# Substitutions in a nanobody directed at a MarR family regulator

The target is a MarR family EPS-associated transcriptional regulator from Betaproteobacteria.

Target sequence: MTPEEQASFRLLRAVQQHPEYSQRELAQAVGLSLGRTNYVLRALIEKGWVKIDRFMQSTEKVNKTAYILTPTGLHHRLMLTRNYINRKKQEYAALESELAVLLAEEGEGARSKPVTGFGGPTQQ

Starting nanobody, numbered sequentially along the chain: QVQLVESGGGLVQAGGSLRLSCAASRSLSDDYDMGWYRQAPGKQRELVADISYSGTGDYADSVKGRFTIARDNAKNTAYLQMNSLKPEDTAVYYCNALNSENFFDQLWGQGTQVTVSS

Predicted starting complex, target first:
């Protein structure tokens, strides 16, 4: 999963979970700079995965921006979620394998015996 | 109206350095982050680096370790120090100011050419 795909995944997820978030709030939620967040949002909007909706908030009489996940965006968000899960499963399996090797080496070190032959003849 | 003016572009040999400057004509509020984009011929414009009002910088992977963004809020100016330049860095570099509160509030400079020869 590329850094760009990870940024898209995080942002699509945040948009789905918090459609009320501003661009600054989205940036904070996904751990990206504002500029990076804007850059990724523009790409997602251009692809048709996210759309912008403006509405008037009556208490403040200001236009607000909402970021809305489209049906196409939801499809791609779910695909990215599956890829992320698969990558994490692979990482977990690799860590389990590494731990098993290290634990075996620790046990062998505790039980090693001097009868293991020395290497071939070294006359020097 | 706030204007952004880039300077410092030019021709440089591979391995060389350039420092770009972007001056805003008026003080920008702390809602604005500043940044640098670039566009090579036949390519889409891409984000190179950006910096928050508080001075936190972020970089595209292709320039990490070679480029440094900085900001002087008293001078309303952002800087891009570009070291170890490669022919692939050849592009028009655009300064940008982005309002954190309004997606549609963006300011762009006219651009400055950076050319890296082998």
């Amino acid at each position: 999963m590329t850094p760009e795909e990870q940024a898209s995944f995080r942002l699509l997820r945040a948009v789905q979970q918090h459609p009320e978030y501003s661009q600054r709030e989205l940036a904070q939620a996904v751990g990206l700079s504002l500029g990076r967040t804007n850059y990724v949002l523009r790409a997602l909007i251009e692809k048709g995965w996210v759309k912008i909706d403006r509405f008037m908030q009556s208490t403040e009489k200001v236009n607000k921006t909402a970021y809305i996940l489209t049906p196409t965006g939801l499809h791609h968000r779910l695909m990215l979620t599956r890829n992320y899960i698969n990558r994490k499963k692979q990482e977990y399996a690799a860590l389990e394998s590494e731990l098993a090797v290290l634990l075996a080496e620790e046990g062998e070190g505790a039980r090693s015996k001097p009868v293991t032959g020395f290497g071939g003849p070294t006359q020097q | 109206q706030v204007q952004l003016v880039e300077s410092g572009g030019g021709l440089v040999q591979a391995g060389g350095s350039l420092r770009l400057s972007c001056a805003a004509s008026r003080s920008l509020s702390d809602d604005y982050d500043m940044g640098w984009y670039r566009q090579a011929p036949g390519k889409q414009r891409e984000l190179v680096a950006d910096i928050s009002y508080s001075g936190t910088g972020d970089y595209a992977d292709s320039v990490k370790g070679r480029f440094t963004i900085a900001r002087d809020n008293a001078k309303n100016t952002a800087y891009l120090q570009m070291n170890s330049l490669k022919p692939e860095d050849t592009a028009v570099y655009y300064c940008n100011a982005l309002n954190s509160e309004n997606f549609f509030d963006q300011l762009w400079g006219q651009g400055t050419q950076v050319t890296v020869s082998s």

All structures and outcomes described here are computed from predicted interfaces rather than measured.

## 1. D33N and D58Q

The D33N and D58Q substitutions reduce predicted affinity for the target. In the starting design, which remains the incumbent, binder D33 in CDR1 rests against target L34, and D58 in CDR2 against target S33. Both acids become neutral amides, but the candidate cannot be placed reliably on the target, so its contacts offer no explanation.

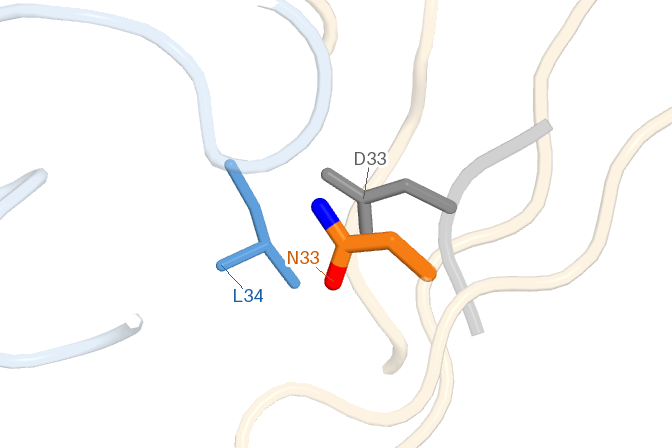
D33N beside target L34, with the old side chain gray, the new one orange and the target blue. Only one of the repeated predictions is pictured each time, with dashes for its possible hydrogen bonds; the text follows the consensus of the predictions, so the two can differ.

## 2. D30E and L98W

Under D30E and L98W, modelled binding is essentially unaffected. Either acid at CDR1 position 30 only grazes target R24. In CDR3, W98 keeps the leucine's contacts with target helix residues L34 and N38 and adds G35, while binder S100 loses its packing against L34. Gain and loss may cancel, and the incumbent stays.

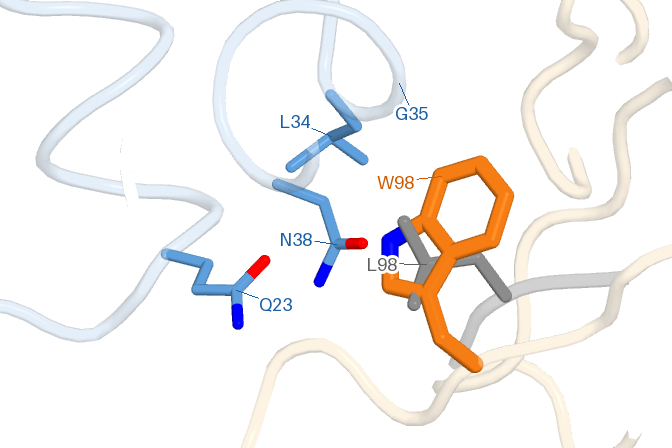
L98W with target Q23, L34, G35 and N38.

## 3. D31W, L98Y and S100N

With D31W, L98Y and S100N introduced, predicted affinity falls sharply. In the incumbent, D31 lies at the fringe of target R24, while S100 in CDR3 hydrogen-bonds to that arginine and packs against it and L34. All three replacements are larger, so crowding is plausible, although no dependable pose emerges to show it.

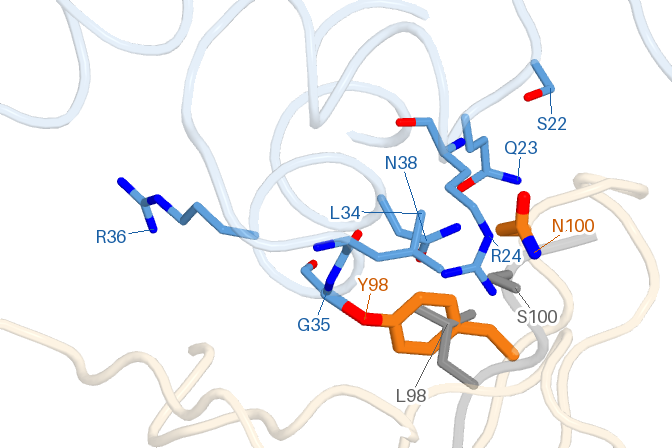
S100N and L98Y amid target residues including R24, L34 and N38.

## 4. E101Q, F103E and F104D

Applied to the incumbent, E101Q, F103E and F104D are predicted to be roughly binding-neutral, and are not kept. Binder F103 lies against target L41, R42, I45, I52 and Y67, and F104 against I52 and R54. E103 instead meets target Q23 and hydrogen-bonds to Y67, while D104 forms a salt bridge with R54. Position 101 still only brushes target R24.

Elsewhere, binder D58 gains a salt bridge to target R36, but D50 loses its hydrogen bond to the G35 backbone and S100 its packing against L34. New polar interactions appear to offset the losses, suggesting that this partly hydrophobic surface also accepts polar partners.

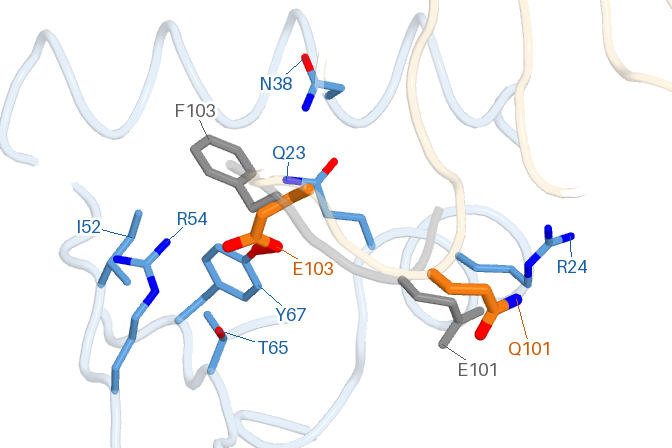
F103E and E101Q with target residues including Q23, R24, R54 and Y67.

## 5. D58G, L98V and F103L

The D58G, L98V, F103L variant is expected to bind far less avidly than the incumbent. Side chains shrink where the binder meets target S33, the helix at L34 and N38, and the patch around I45 and Y67. Lost packing is a possible cause, but the candidate's placement is too uncertain to confirm it.

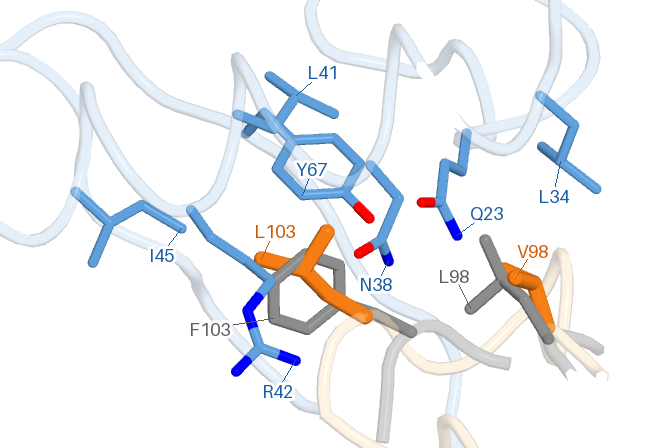
F103L and L98V near target L34, N38, L41, I45 and Y67.

## 6. D58G, S100P and F104Q

The D58G, S100P and F104Q substitutions greatly reduce computed affinity, and no credible complex results. Proline removes the binder's hydroxyl and backbone NH beside target R24 and constrains the loop. Glutamine replaces the ring lying against target I52 and R54, and glycine leaves no side chain facing S33. Any of these could contribute.

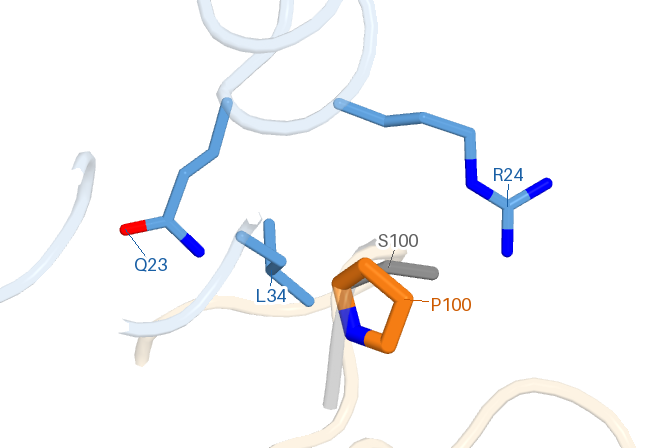
S100P, laid onto the incumbent's pose, with target Q23, R24 and L34.

## 7. D50Y and S100Y

Under D50Y and S100Y, predicted binding is much worse. Binder D50 in CDR2 hydrogen-bonds to target S33 and to the backbone of G35, near the start of a helix, where a carboxylate is generally well suited. Tyrosine may be too bulky there or beside target R24, though the new geometry is unresolved.

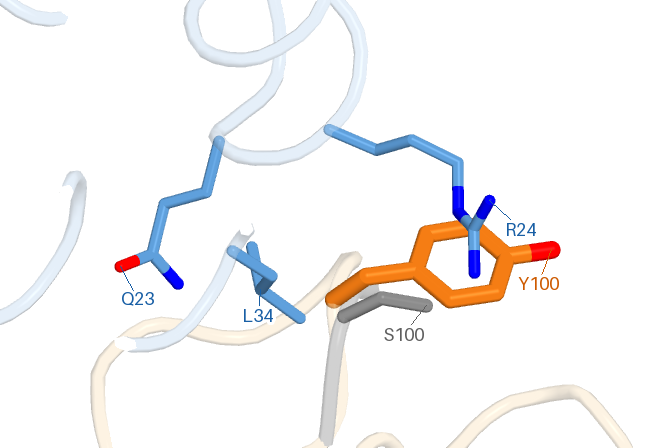
S100Y with target Q23, R24 and L34.

## 8. L98Q and F104L

With L98Q and F104L introduced, the binder's computed affinity falls. A polar amide replaces the leucine next to target L34 and N38, and a branched chain replaces the flat ring against I52 and R54. Without a trustworthy pose, the loss cannot be traced to either site.

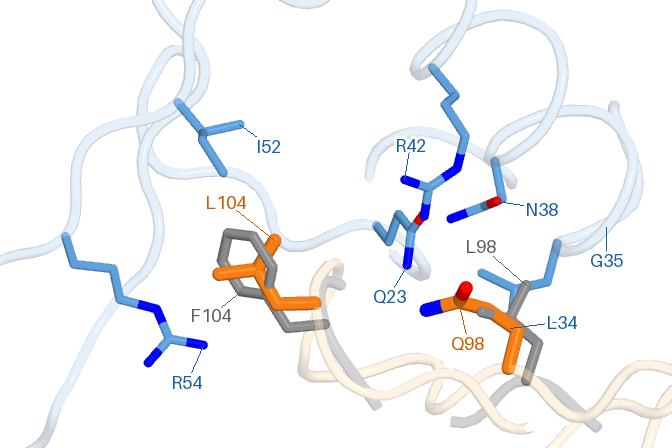
L98Q and F104L near target L34, N38, I52 and R54.

## 9. D50T and F103L

Applied to the incumbent, D50T and F103L strongly disfavor binding in the prediction, leaving the binder's position in doubt. Threonine is uncharged and may not reach target S33 and G35 as aspartate does. F103L again accompanies a large loss, but again it is not tested alone.

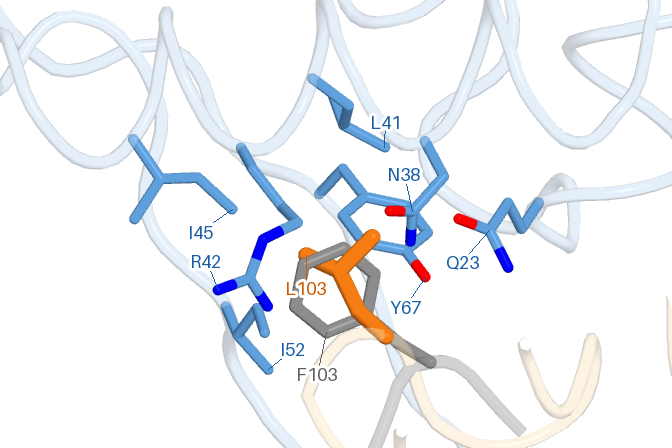
F103L facing target L41, R42, I45, I52 and Y67.

## 10. D33E, F103R and F104W

The D33E, F103R, F104W variant is predicted to bind much less avidly than the incumbent. The acid beside target L34 lengthens, the ring against I52 grows, and a positive charge enters a site bordered by target R42. Repulsion or crowding could be responsible, but there are no reliable contacts to decide between them.

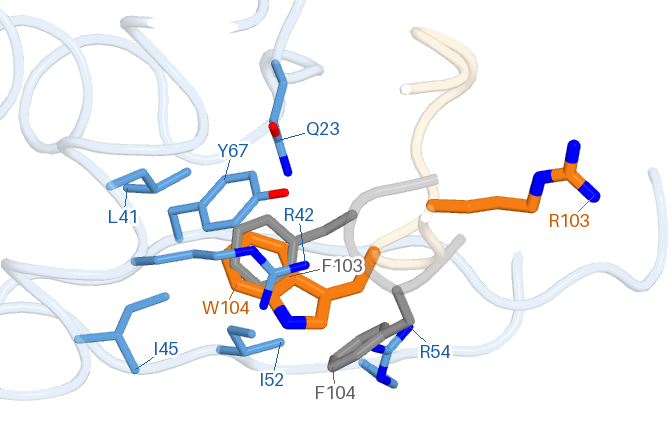
F104W and F103R near target R42, I52, R54 and Y67.

## 11. D50Q and L98S

The D50Q and L98S substitutions sharply reduce modelled affinity and yield no settled pose. Glutamine can form hydrogen bonds, but is longer than the aspartate that engages target S33 and G35 and lacks its charge. Serine probably gives up much of the leucine's packing against target L34 and N38.

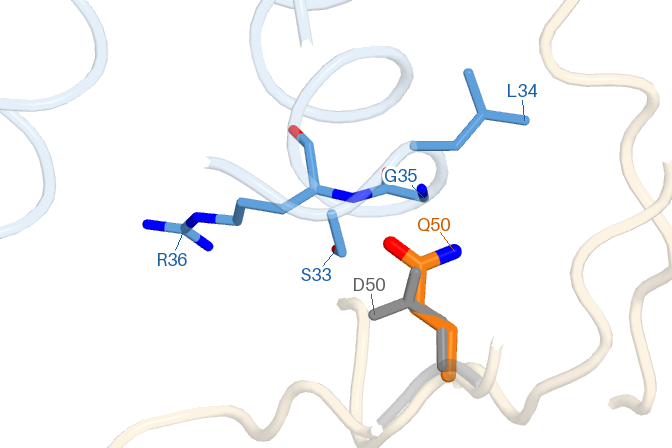
D50Q, laid onto the incumbent's pose, with target S33, L34, G35 and R36.

## 12. S100L and Q106N

Under S100L and Q106N, computed binding is far worse. Both original CDR3 residues hydrogen-bond to target arginines, S100 to R24 and Q106 to R42. Leucine adds nonpolar bulk and asparagine shortens the amide's reach. Either might disrupt its bond, although the arrangement of the complex is uncertain.

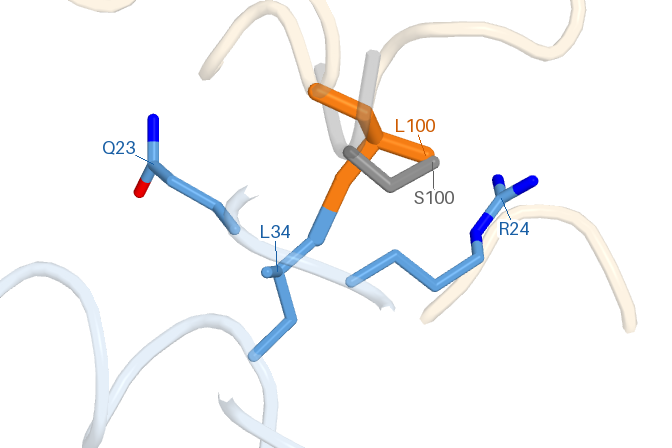
S100L with target Q23, R24 and L34.

## 13. L98A and F104W

With L98A and F104W introduced, expected affinity drops steeply. Alanine offers little surface to target L34 and N38, and tryptophan needs more room beside I52 and R54. No well-defined complex is available to show which matters. The starting design is still the incumbent.

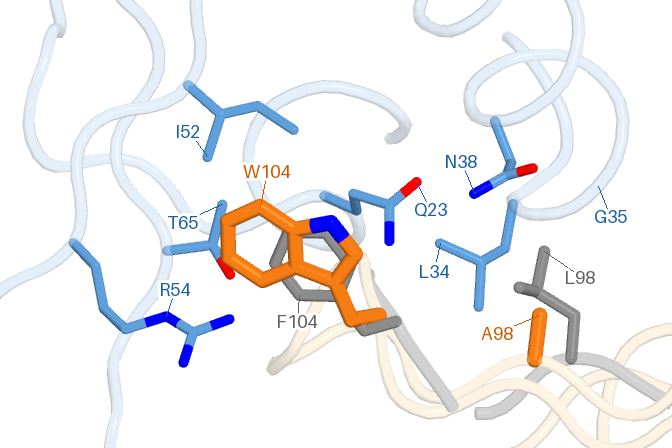
F104W and L98A near target L34, N38, I52 and R54.

## 14. D50A and F103S

Applied to the incumbent, D50A and F103S heavily disfavor modelled binding. The candidate lacks both the carboxylate that engages target S33 and G35 and the ring that covers the patch around I45. These small side chains presumably offer little in exchange, and no convincing pose is found.

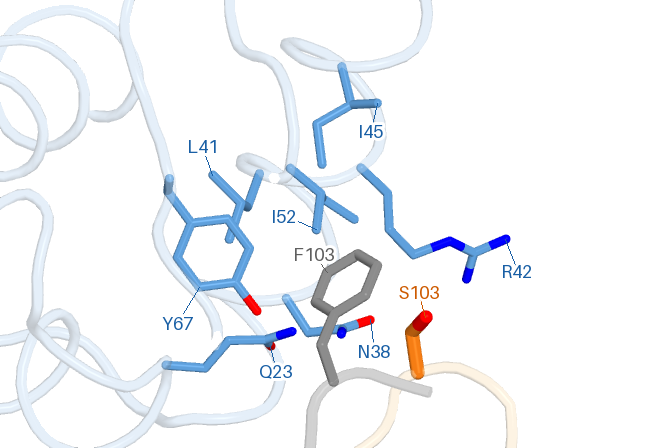
F103S facing target L41, R42, I45, I52 and Y67.

## 15. D58A and N99H

The D58A, N99H variant is expected to bind more avidly than the incumbent, and replaces it. Binder A58 retains only a glancing contact with target S33. In CDR3, where N99 scarcely reaches target Q23, H99 makes a backbone-mediated hydrogen bond to it. Binder S100 also gains a backbone-to-backbone bond with target R24, and E101 a hydrogen bond to S22. Better seating of CDR3 is a reasonable inference, though neither substitution is isolated.

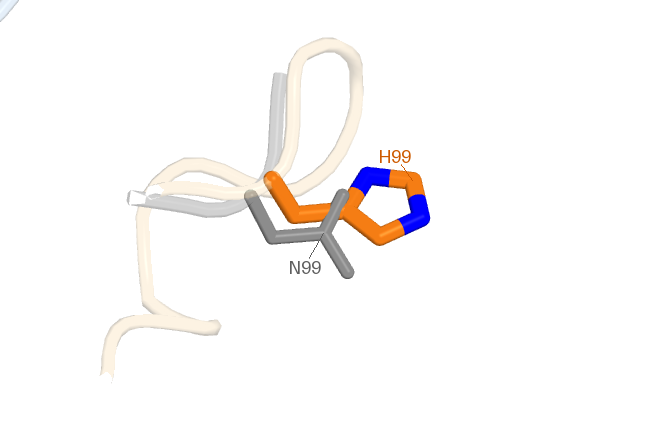
N99H, with no target residue near enough to be drawn.

## 16. S100G and F103H

The S100G and F103H substitutions enhance predicted affinity, and both are carried forward. Binder G100 gives up the serine's packing but keeps the backbone bond with target R24. H103 leaves target L41 and I45, stays against R42, I52 and Y67, and gains a hydrogen bond to Y67, while its backbone-mediated bond shifts from R42 to T65. Target R24 gains a backbone hydrogen bond from binder D31 and loses a salt bridge with E101.

Histidine may suit this site by combining a flat ring with polar atoms, and glycine may ease the loop's approach.

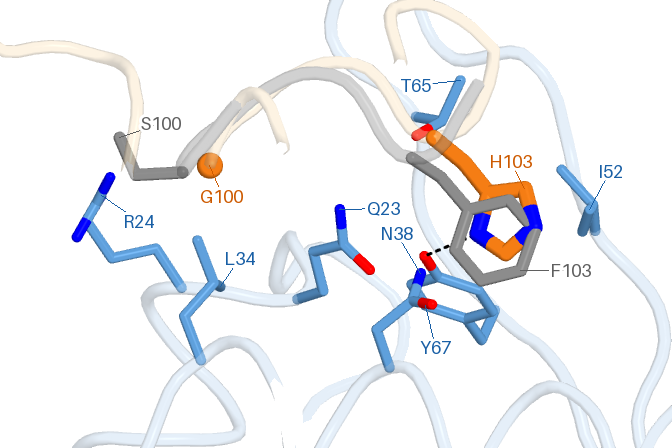
F103H and S100G near target R24, I52, T65 and Y67.

## 17. A58D, H99N and H103I

Under A58D, H99N and H103I, predicted binding is worse, so the incumbent stands. The restored D58 hydrogen-bonds to target S33 and forms a salt bridge with R36, and N99 keeps the bond to Q23. However, I103 packs against target Q23, L41, R42 and Y67 without histidine's bonds to T65 and Y67, and binder E101 loses its bond to S22. The CDR3 losses seem to outweigh the added contacts in CDR2.

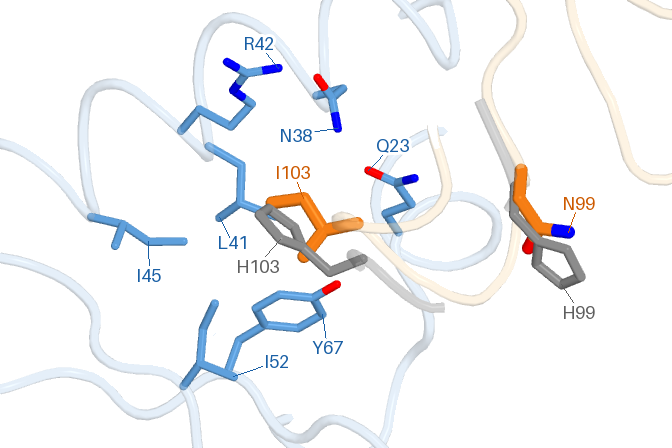
H103I and H99N near target Q23, L41, R42 and Y67.

## 18. D30R, E101K and Q106E

With D30R, E101K and Q106E introduced, computed affinity rises, and the candidate becomes the incumbent. E101K removes a binder acid from the vicinity of target E25, giving up a hydrogen bond to S22 but preserving the backbone bonding with T65. Q106E turns a hydrogen bond with target R42 into a salt bridge, while position 30 stays peripheral to R24. Binder G100 gains a backbone bond to target S22, and L98 loses contact with L34. Better charge matching is the likely explanation, although individual shares are unknown.

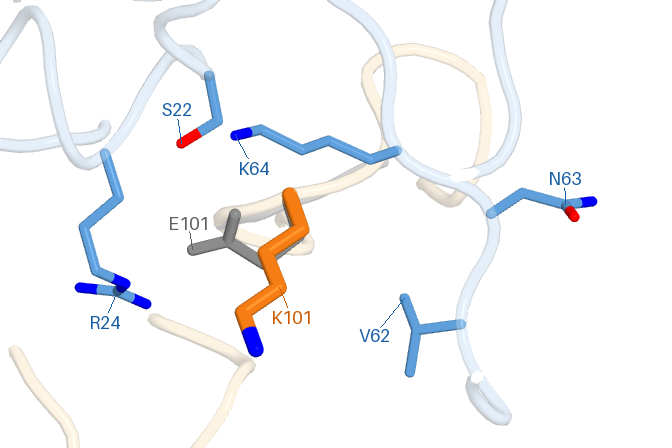
E101K with target S22, R24, V62, N63 and K64.

## What the target wants from a binder

The best design carries D30R, D58A, N99H, S100G, E101K, F103H and Q106E, and is predicted to bind far better than the starting nanobody.

Final sequence: QVQLVESGGGLVQAGGSLRLSCAASRSLSRDYDMGWYRQAPGKQRELVADISYSGTGAYADSVKGRFTIARDNAKNTAYLQMNSLKPEDTAVYYCNALHGKNHFDELWGQGTQVTVSS

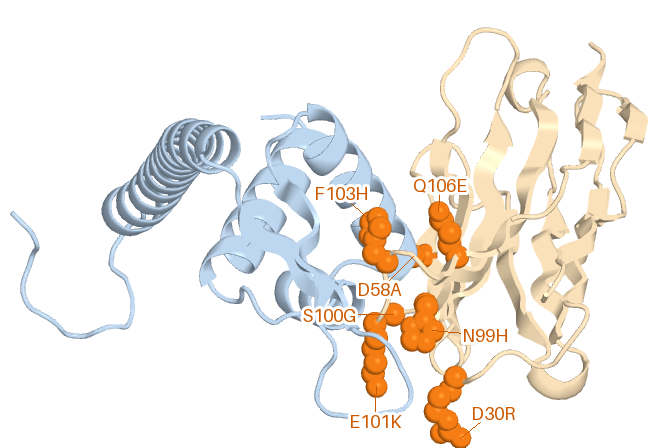
The final complex, with the target pale blue, the binder pale orange and side chains that differ from the start as orange spheres.

Around the target helix beginning at L34, the predictions favor keeping the original residues. Binder D50 hydrogen-bonds to target S33 and G35, D33 touches L34 and pairs with R24, and L98 lies against N38. Every candidate that alters D33 or D50 fares worse, and at position 98 only tryptophan appears without a loss. Framework L47, never varied, covers target G35, R36 and Y39.

In CDR3, they favor backbone-mediated bonding from binder positions 99 to 101 to target S22, Q23, R24 and T65, with a very small residue at 100. Position 103 does best with a ring that can both pack and hydrogen-bond at target Y67, alongside F104 against I52 and R54, although a candidate with acids at both positions holds level. The favored charges complement the target's, with an acid at 106 facing R42 and none at 101 near E25.

The predictions argue against proline or anything larger than serine at binder position 100, small residues at 98, and purely aliphatic side chains at 103. Because every candidate combines substitutions, each of these preferences is an inference from combinations.